A phenylalanine juts from the end of a helix in our target, the HigA family addiction module antidote protein from bacteria, with acidic side chains just upstream. Our binder is an antibody Fv. Every structure and binding outcome here is a computed prediction, with no measurement behind it.

Here is the target: MMRNQMRPIHPGEILREEFVVPFGMSGNALARALHVPANRINAILNESRNLTADTALRLARFFGTTPEFWMNLQKTYELRLAEVSTGVVIQRSIKPNQPGLASPDRSSSPKRSKKVA

And the starting design: VH: QVQLVQSGGGVVQPRRSLRLSCAASGFTFSDYGMHWVRQAPGKGLEWVAVISRKLGFKYYADSVKGRFTVSRDNSKNTLYLQMNSLRAEDTSVYYCARGARGSISEEDEEPQEETWGQGTLVTVSS VL: QPVLTQPPSASGSPGQRVTISCSGSSSNVDFGEVNWYQQLPGTAPKLLIYSDNKRASGVPDRFSGSKSGTSASLAISGLQSEDEAVYYCAALDLSGGLDLVFGGGTKLTVL

Predicted complex (target, then binder):
Amino acid sequence: MMRNQMRPIHPGEILREEFVVPFGMSGNALARALHVPANRINAILNESRNLTADTALRLARFFGTTPEFWMNLQKTYELRLAEVSTGVVIQRSIKPNQPGLASPDRSSSPKRSKKVA
Amino acid sequence: QVQLVQSGGGVVQPRRSLRLSCAASGFTFSDYGMHWVRQAPGKGLEWVAVISRKLGFKYYADSVKGRFTVSRDNSKNTLYLQMNSLRAEDTSVYYCARGARGSISEEDEEPQEETWGQGTLVTVSS
Amino acid sequence: QPVLTQPPSASGSPGQRVTISCSGSSSNVDFGEVNWYQQLPGTAPKLLIYSDNKRASGVPDRFSGSKSGTSASLAISGLQSEDEAVYYCAALDLSGGLDLVFGGGTKLTVL
């Protein structure tokens, strides 16, 4: 599959719905526990700010995840967002360096797997 | 009609195990975090565990850590509590409860509704 | 031990207003959102108030919640005989790690 058909999921959605909501936590209180400005956390929870490596390390320490969990959410989000906005243009304007691929939209190969979810 | 129906309670000897079940209907189970709360006879409420809606992150009260395991099967709409190494102080009515959902927008916020199961008694006695 | 402290009992006559306090700390009541629960005799608890001051679905407007600093309060106006129950506050507590805690409960008697 040349394009991911899943909607972009901001890491703030995961932070809010899997962590903050179950405990009835406020964004301001989480920011205090992480020793960061409240605006940083509240903006992530509102999905208006990217999750950085520094934030990922703090979240991992506090919630007992790996930092890679958070960074992978952010990486996946950025890729999905770019695919939705510029993916068609990129496929039409940049030809693959492979024989027989005249158009990106006819590739049979996103490696990998059954189409689910 | 939103429902949580509990099963699996009973009388059990100390150091033995028991698994409680909580079957959900009338709502999209995978959209909600789930809780276990217990109440010893004549006593107040005590939180036991919470499990997140889809990724299954689990959190426990200190009194049960290492002995109890919360789990869920979203394909069967069922919440579980595996209780190992049971002690007399674990004797309680155990409730499952549906947690809240988050919202980004206050404009579209609906009043929250929590649903609790009917409770199941676990008695640990020698 | 970080515990939410409630009076063990409260009373009022029909039509009166009663308040039930919930005293906590910076690691619980001030930190997180406070919920209030009603437990009628022989039944499961029922959510009354969430997010400090928001009424759950179907809860009459004579129930109200408030919070100031490390203290929260449930107010019941126009007291009715069916309000006789045990009331619990609940909040996240961080003093020993992530822990959801209930207050000890307040038994409300309608005189």

That phenylalanine is Phe23. Target residues carry no prefix, while H: and L: mark the antibody's heavy and light chains, each numbered sequentially.

Let's talk about the first trial: H:Leu55Val, H:Gly102Pro, H:Ser103Tyr and L:Leu92Asp. H:Leu55 rests on Glu18 and Phe69, H:Gly102 hydrogen-bonds to Glu17 through its backbone, H:Ser103 grazes Arg16 and Glu17, and L:Leu92 lies against Phe23 and Met25. The set hurts predicted binding badly and is dropped. No reliable pose emerges. Putting a charge against hydrophobic residues could be costly, but we cannot separate the mutations.

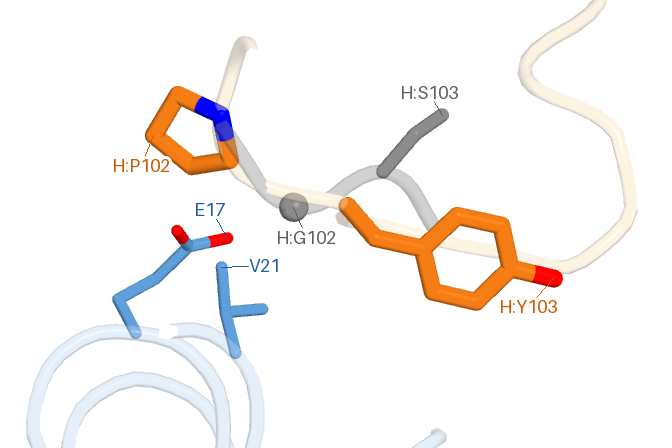
H:Ser103Tyr and H:Gly102Pro are laid onto the earlier pose near Glu17 and Val21, with old side chains gray, new ones orange and target residues blue. The close-ups each come from a single predicted structure, whose polar contacts are dashed; the discussion ignores those that don't recur across predictions.

H:Ile104Val shortens a side chain that leans on Glu47. It renders the binder about as potent as before in the prediction, so we keep the starting design. Valine only brushes Arg16, Leu45, Asn46 and Glu47, suggesting that the Glu47 contact is worth little.

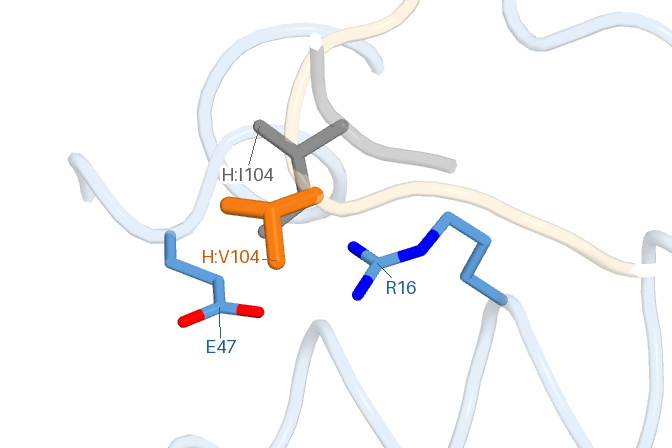
H:Ile104Val is shown with Arg16 and Glu47.

H:Arg53Gly removes an arginine salt-bridged to Glu13, Glu17 and Glu18. The short version: likely better binding, and a new running best. Glycine hardly reaches Glu18, and H:Gly102 loses its bond to Glu17, but H:Tyr59 gains a hydrogen bond to the Phe63 backbone. Exposed salt bridges often repay little of the cost of shedding water, and perhaps the loop settles better without the long side chain.

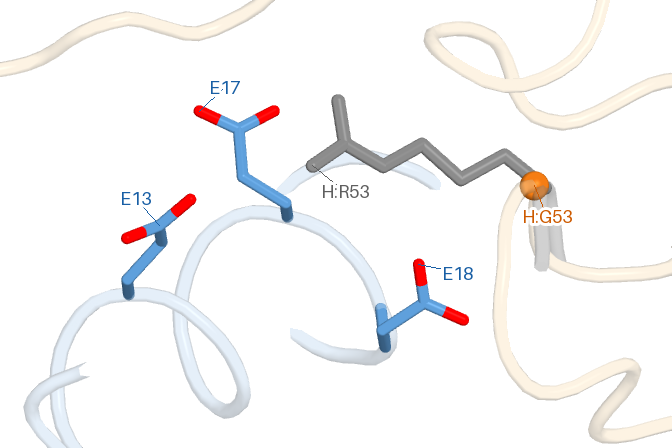
H:Arg53Gly is shown with Glu13, Glu17 and Glu18.

H:Gly99Ile changes a residue with no lasting target contact. Introduced into the running best, it produces a predicted gain in binding, and we carry it forward. Isoleucine lightly touches Pro22, Phe23 and Gly24, while H:Arg101 now meets Val21 and H:Ile104 meets Val20. The branched side chain may steady CDR-H3 against this hydrophobic stretch.

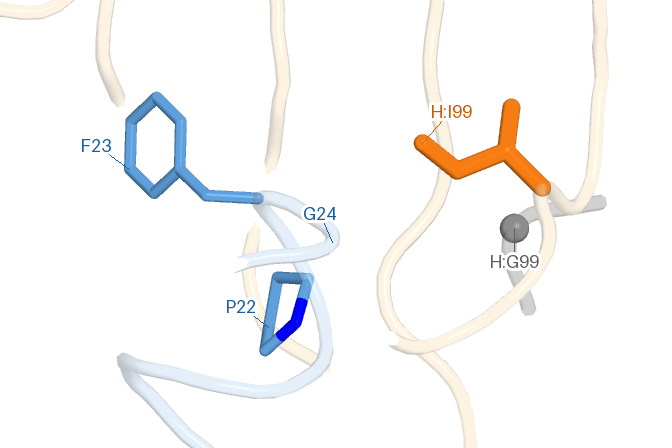
H:Gly99Ile is shown with Pro22, Phe23 and Gly24, the old binder laid onto the new pose.

Now L:Leu98Arg, where leucine nestles against Phe23, Phe62 and Phe63. My annotation reads: probably a worse binder, so leucine stays. Arginine keeps those neighbours and bonds to the Phe62 backbone, but H:Tyr59 loses its bond to Phe63. This aromatic cluster seems to prefer an uncharged partner.

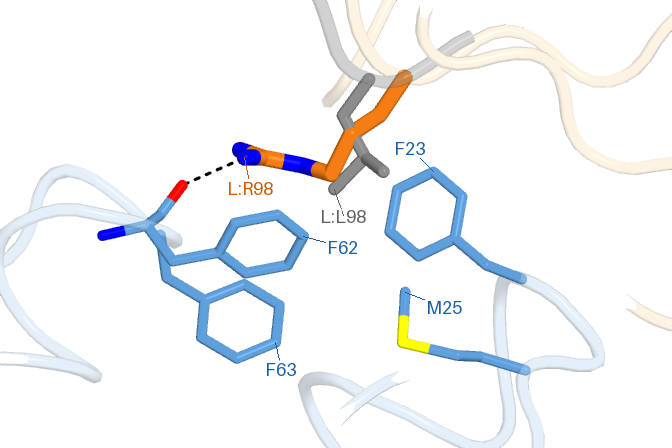
L:Leu98Arg is shown with Phe23, Met25, Phe62 and Phe63.

H:Ile104Pro replaces an isoleucine that by now sits against Arg16, Val20 and Leu45. The outcome is a less stable modelled complex, and we discard it. Of those partners, proline holds only Arg16, so lost hydrophobic contact is a plausible cause.

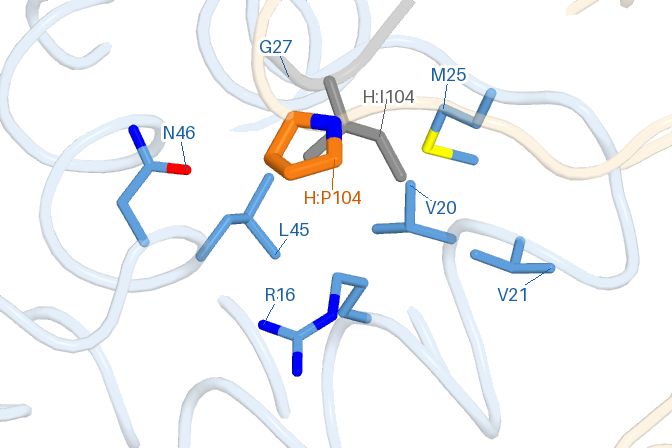
H:Ile104Pro is shown with nearby residues including Arg16, Val20 and Leu45.

Let's talk about L:Gly32Arg, at a glycine just within reach of Ala29 and Arg32. It hurts predicted binding and is set aside. The new arginine finds no steady partner. Although H:Gly102 gains a backbone bond to Val21, L:Phe31 loses its hold on Ala29 and Arg32, and H:Ile104 leaves Val20. CDR-L1 may need glycine's flexibility to place its neighbour.

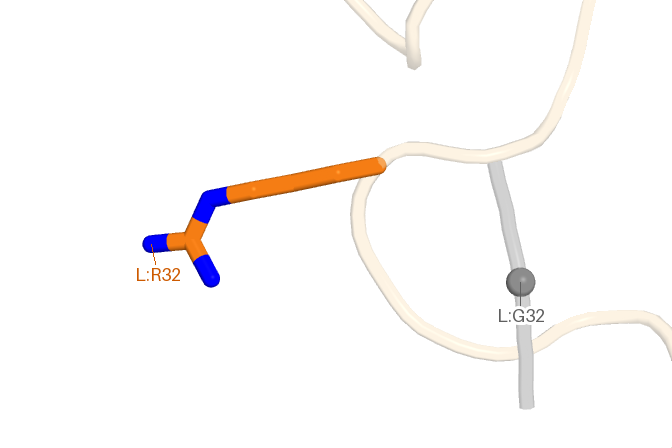
L:Gly32Arg is shown with the old binder laid onto the new pose and no target residue close enough to draw.

The next trial combines H:Ile104Val, H:Ser105Asn and L:Asp99Lys. The isoleucine touches Arg16, Val20 and Leu45; the other two have no stable contacts. Together they render the binder more potent in the prediction, giving a new running best. Valine keeps Arg16 and Val20, asparagine hydrogen-bonds to Asn46, lysine skims Phe23, and L:Glu33 gains a bond to the Ser26 backbone. Valine alone was about neutral earlier, which hints at the other mutations without singling out either.

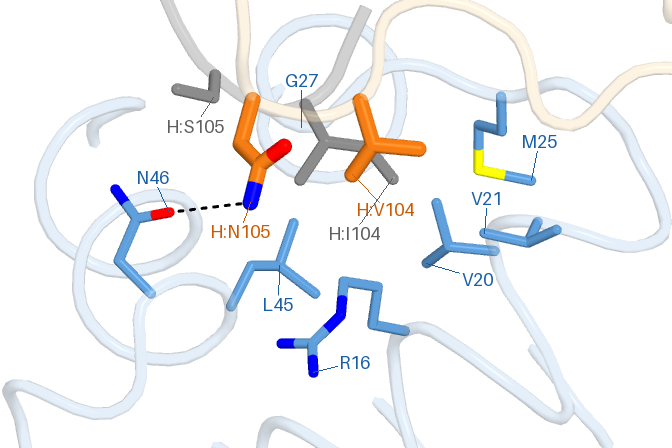
H:Ile104Val and H:Ser105Asn are shown with nearby residues including Arg16, Val20 and Asn46.

H:Phe57Leu takes away a ring lying against Phe19 and Phe69. In short, likely worse binding, so we keep the ring. Leucine touches Glu18 and Phe19 but misses Phe69, and contacts with Val20, Asn46 and the Ser26 backbone fall away elsewhere. Spanning both phenylalanines probably takes the larger, flat side chain.

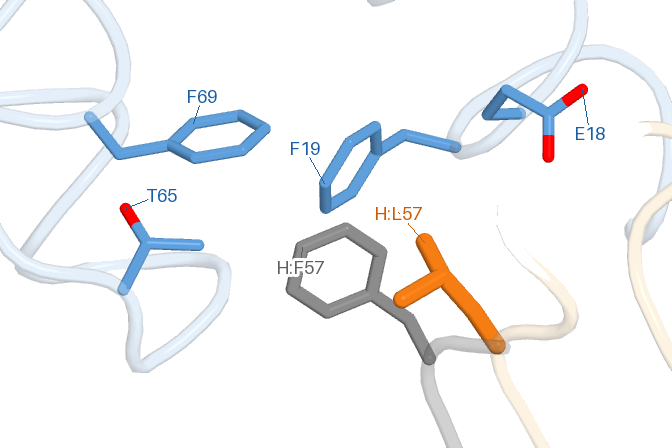
H:Phe57Leu is shown with Glu18, Phe19, Thr65 and Phe69.

H:Gly53Lys puts a positive charge where glycine scarcely touches Glu18. In the running best it produces a predicted loss in binding, and glycine stays. Lysine does form a salt bridge with Glu17, but H:Val104 trades Val20 for Leu45, and L:Glu33 loses its bond to the Ser26 backbone. As with arginine, pairing charges here appears not to pay for the bulk.

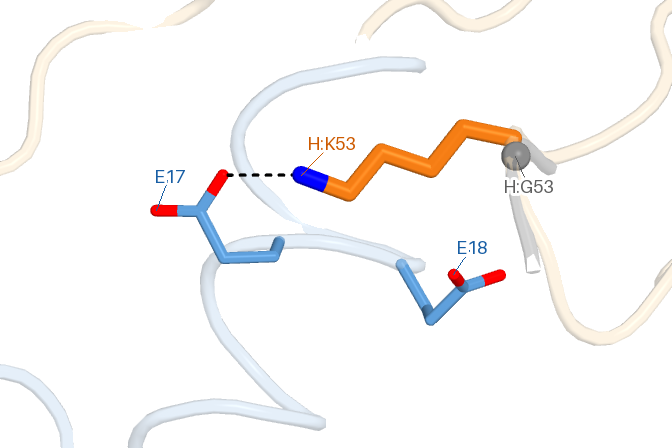
H:Gly53Lys is shown with Glu17 and Glu18.

For H:Gly56Asn, at another glycine on the fringe of Glu18, my annotation is: probably a neutral change. The running best stands. Asparagine makes equally little contact, presumably finding nothing useful to engage.

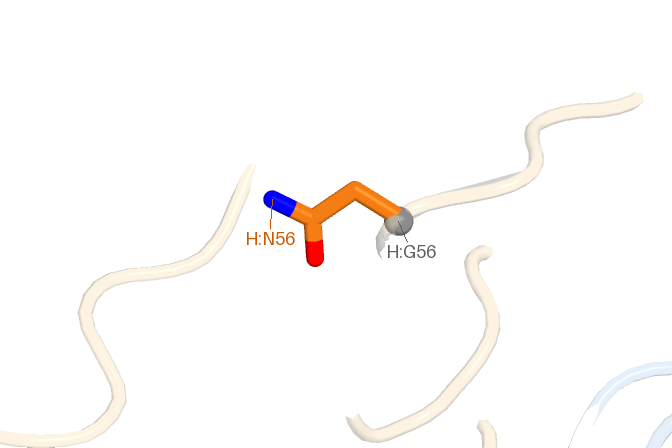
H:Gly56Asn is shown with no target residue close enough to draw.

Now take H:His35Tyr, H:Val50Phe, H:Gly53Arg and L:Leu94Phe together. H:His35 hydrogen-bonds to the Pro22 backbone, H:Val50 meets Phe23, H:Gly53 grazes Glu18, and L:Leu94 covers Phe62. The outcome is a greatly destabilized modelled complex, which we reject. Tyrosine loses the Pro22 bond, although H:Phe50 reaches Pro22 and Phe23, arginine engages Glu17 and Glu18, and L:Phe94 keeps Phe62. Crowding is possible, and arginine was already disfavoured here, but the blame cannot be divided.

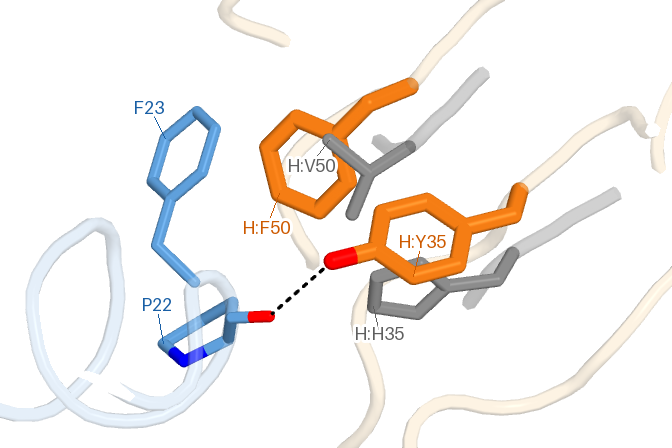
H:Val50Phe and H:His35Tyr are shown with Pro22 and Phe23.

Let's turn to H:Val104Pro, where valine touches Arg16 and Val20. It weakens predicted binding and is not kept. Proline again holds only Arg16, and L:Glu33 loosens from Ser26. Its ring may restrict the loop as well as giving up Val20.

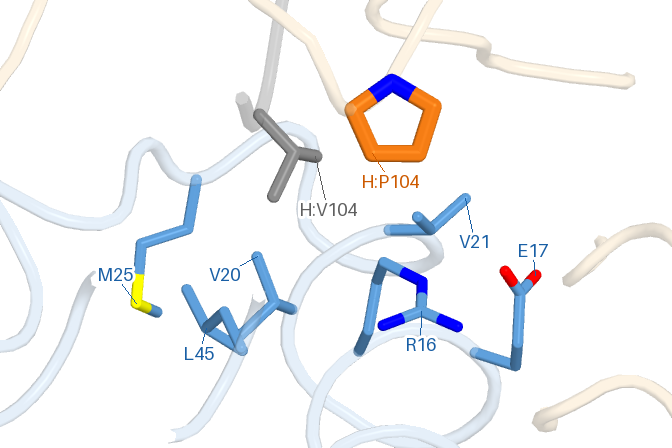
H:Val104Pro is shown with nearby residues including Arg16, Val20 and Leu45.

Next come H:Glu109Thr, H:Glu113Ser, L:Val29Ile and L:Phe31Trp. Only L:Phe31 has steady contacts, lying on Ala29 and Ala33 and bonding through its backbone to Arg32. The group renders the binder more potent in the model and becomes the running best. Tryptophan keeps those contacts and adds a hydrogen bond to the Ala29 backbone. L:Leu98 gains Met25, while the Val20 and Asn46 contacts go. The indole's hydrogen-bond donor is an attractive explanation, but the other mutations could act indirectly, through charge or loop shape.

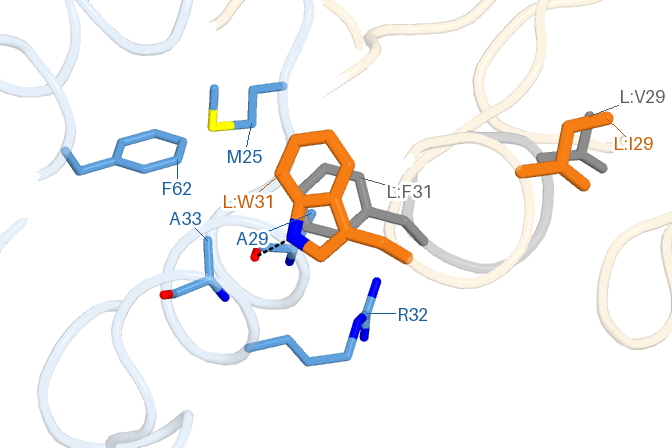
L:Phe31Trp and L:Val29Ile are shown with nearby residues including Ala29, Arg32 and Ala33.

Consider H:Leu55Asn, H:Phe57Ser and H:Tyr59Met. Leucine contacts Ile14, Glu18 and Phe69; phenylalanine covers Phe19 and Phe69; tyrosine meets Phe23 and bonds to the Phe63 backbone. The short version: likely much worse binding, so the running best stays. Asparagine and serine both hydrogen-bond to Glu18, and methionine keeps Phe23, but they abandon Ile14, Phe19, Phe69 and the Phe63 bond. The new polar contacts apparently cannot replace that hydrophobic cover.

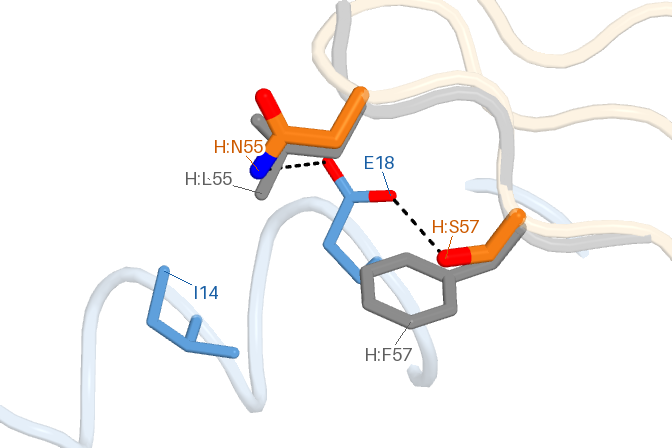
H:Leu55Asn and H:Phe57Ser are shown with Ile14 and Glu18, the old binder laid onto the new pose.

The overall best carries H:Arg53Gly, H:Gly99Ile, H:Ile104Val, H:Ser105Asn, H:Glu109Thr, H:Glu113Ser, L:Val29Ile, L:Phe31Trp and L:Asp99Lys. It is predicted to bind far better than the start, with a confidently modelled interface.

Here is its sequence: VH: QVQLVQSGGGVVQPRRSLRLSCAASGFTFSDYGMHWVRQAPGKGLEWVAVISGKLGFKYYADSVKGRFTVSRDNSKNTLYLQMNSLRAEDTSVYYCARIARGSVNEEDTEPQSETWGQGTLVTVSS VL: QPVLTQPPSASGSPGQRVTISCSGSSSNIDWGEVNWYQQLPGTAPKLLIYSDNKRASGVPDRFSGSKSGTSASLAISGLQSEDEAVYYCAALDLSGGLKLVFGGGTKLTVL

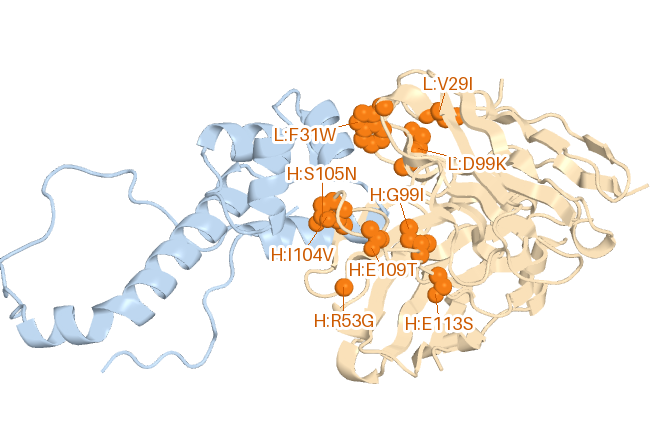
The whole final complex has the target pale blue, the binder pale orange, and side chains that differ from the start as orange spheres.

So what does this target want? The predictions favor hydrophobic side chains around Phe23 and its neighbours Met25, Phe62 and Phe63, supplied by H:Val50, H:Tyr59, H:Ile99, L:Leu92, L:Leu94 and L:Leu98. They favor an aromatic ring at H:57 across Phe19 and Phe69, with H:Leu55 alongside, and a branched aliphatic residue at H:104 by Arg16. The best design also lays L:Trp31 over Ala29 and Ala33, and hydrogen-bonds to Glu18 through CDR-H2, to Pro22 through H:His35, and to Ser26 through L:Glu33.

They favor keeping glycine at H:53 and L:32, and avoiding proline at H:104, arginine in the aromatic cluster, and wholesale polar replacement in CDR-H2. Above all, they caution against buying a salt bridge or hydrogen bond at the expense of hydrophobic fit.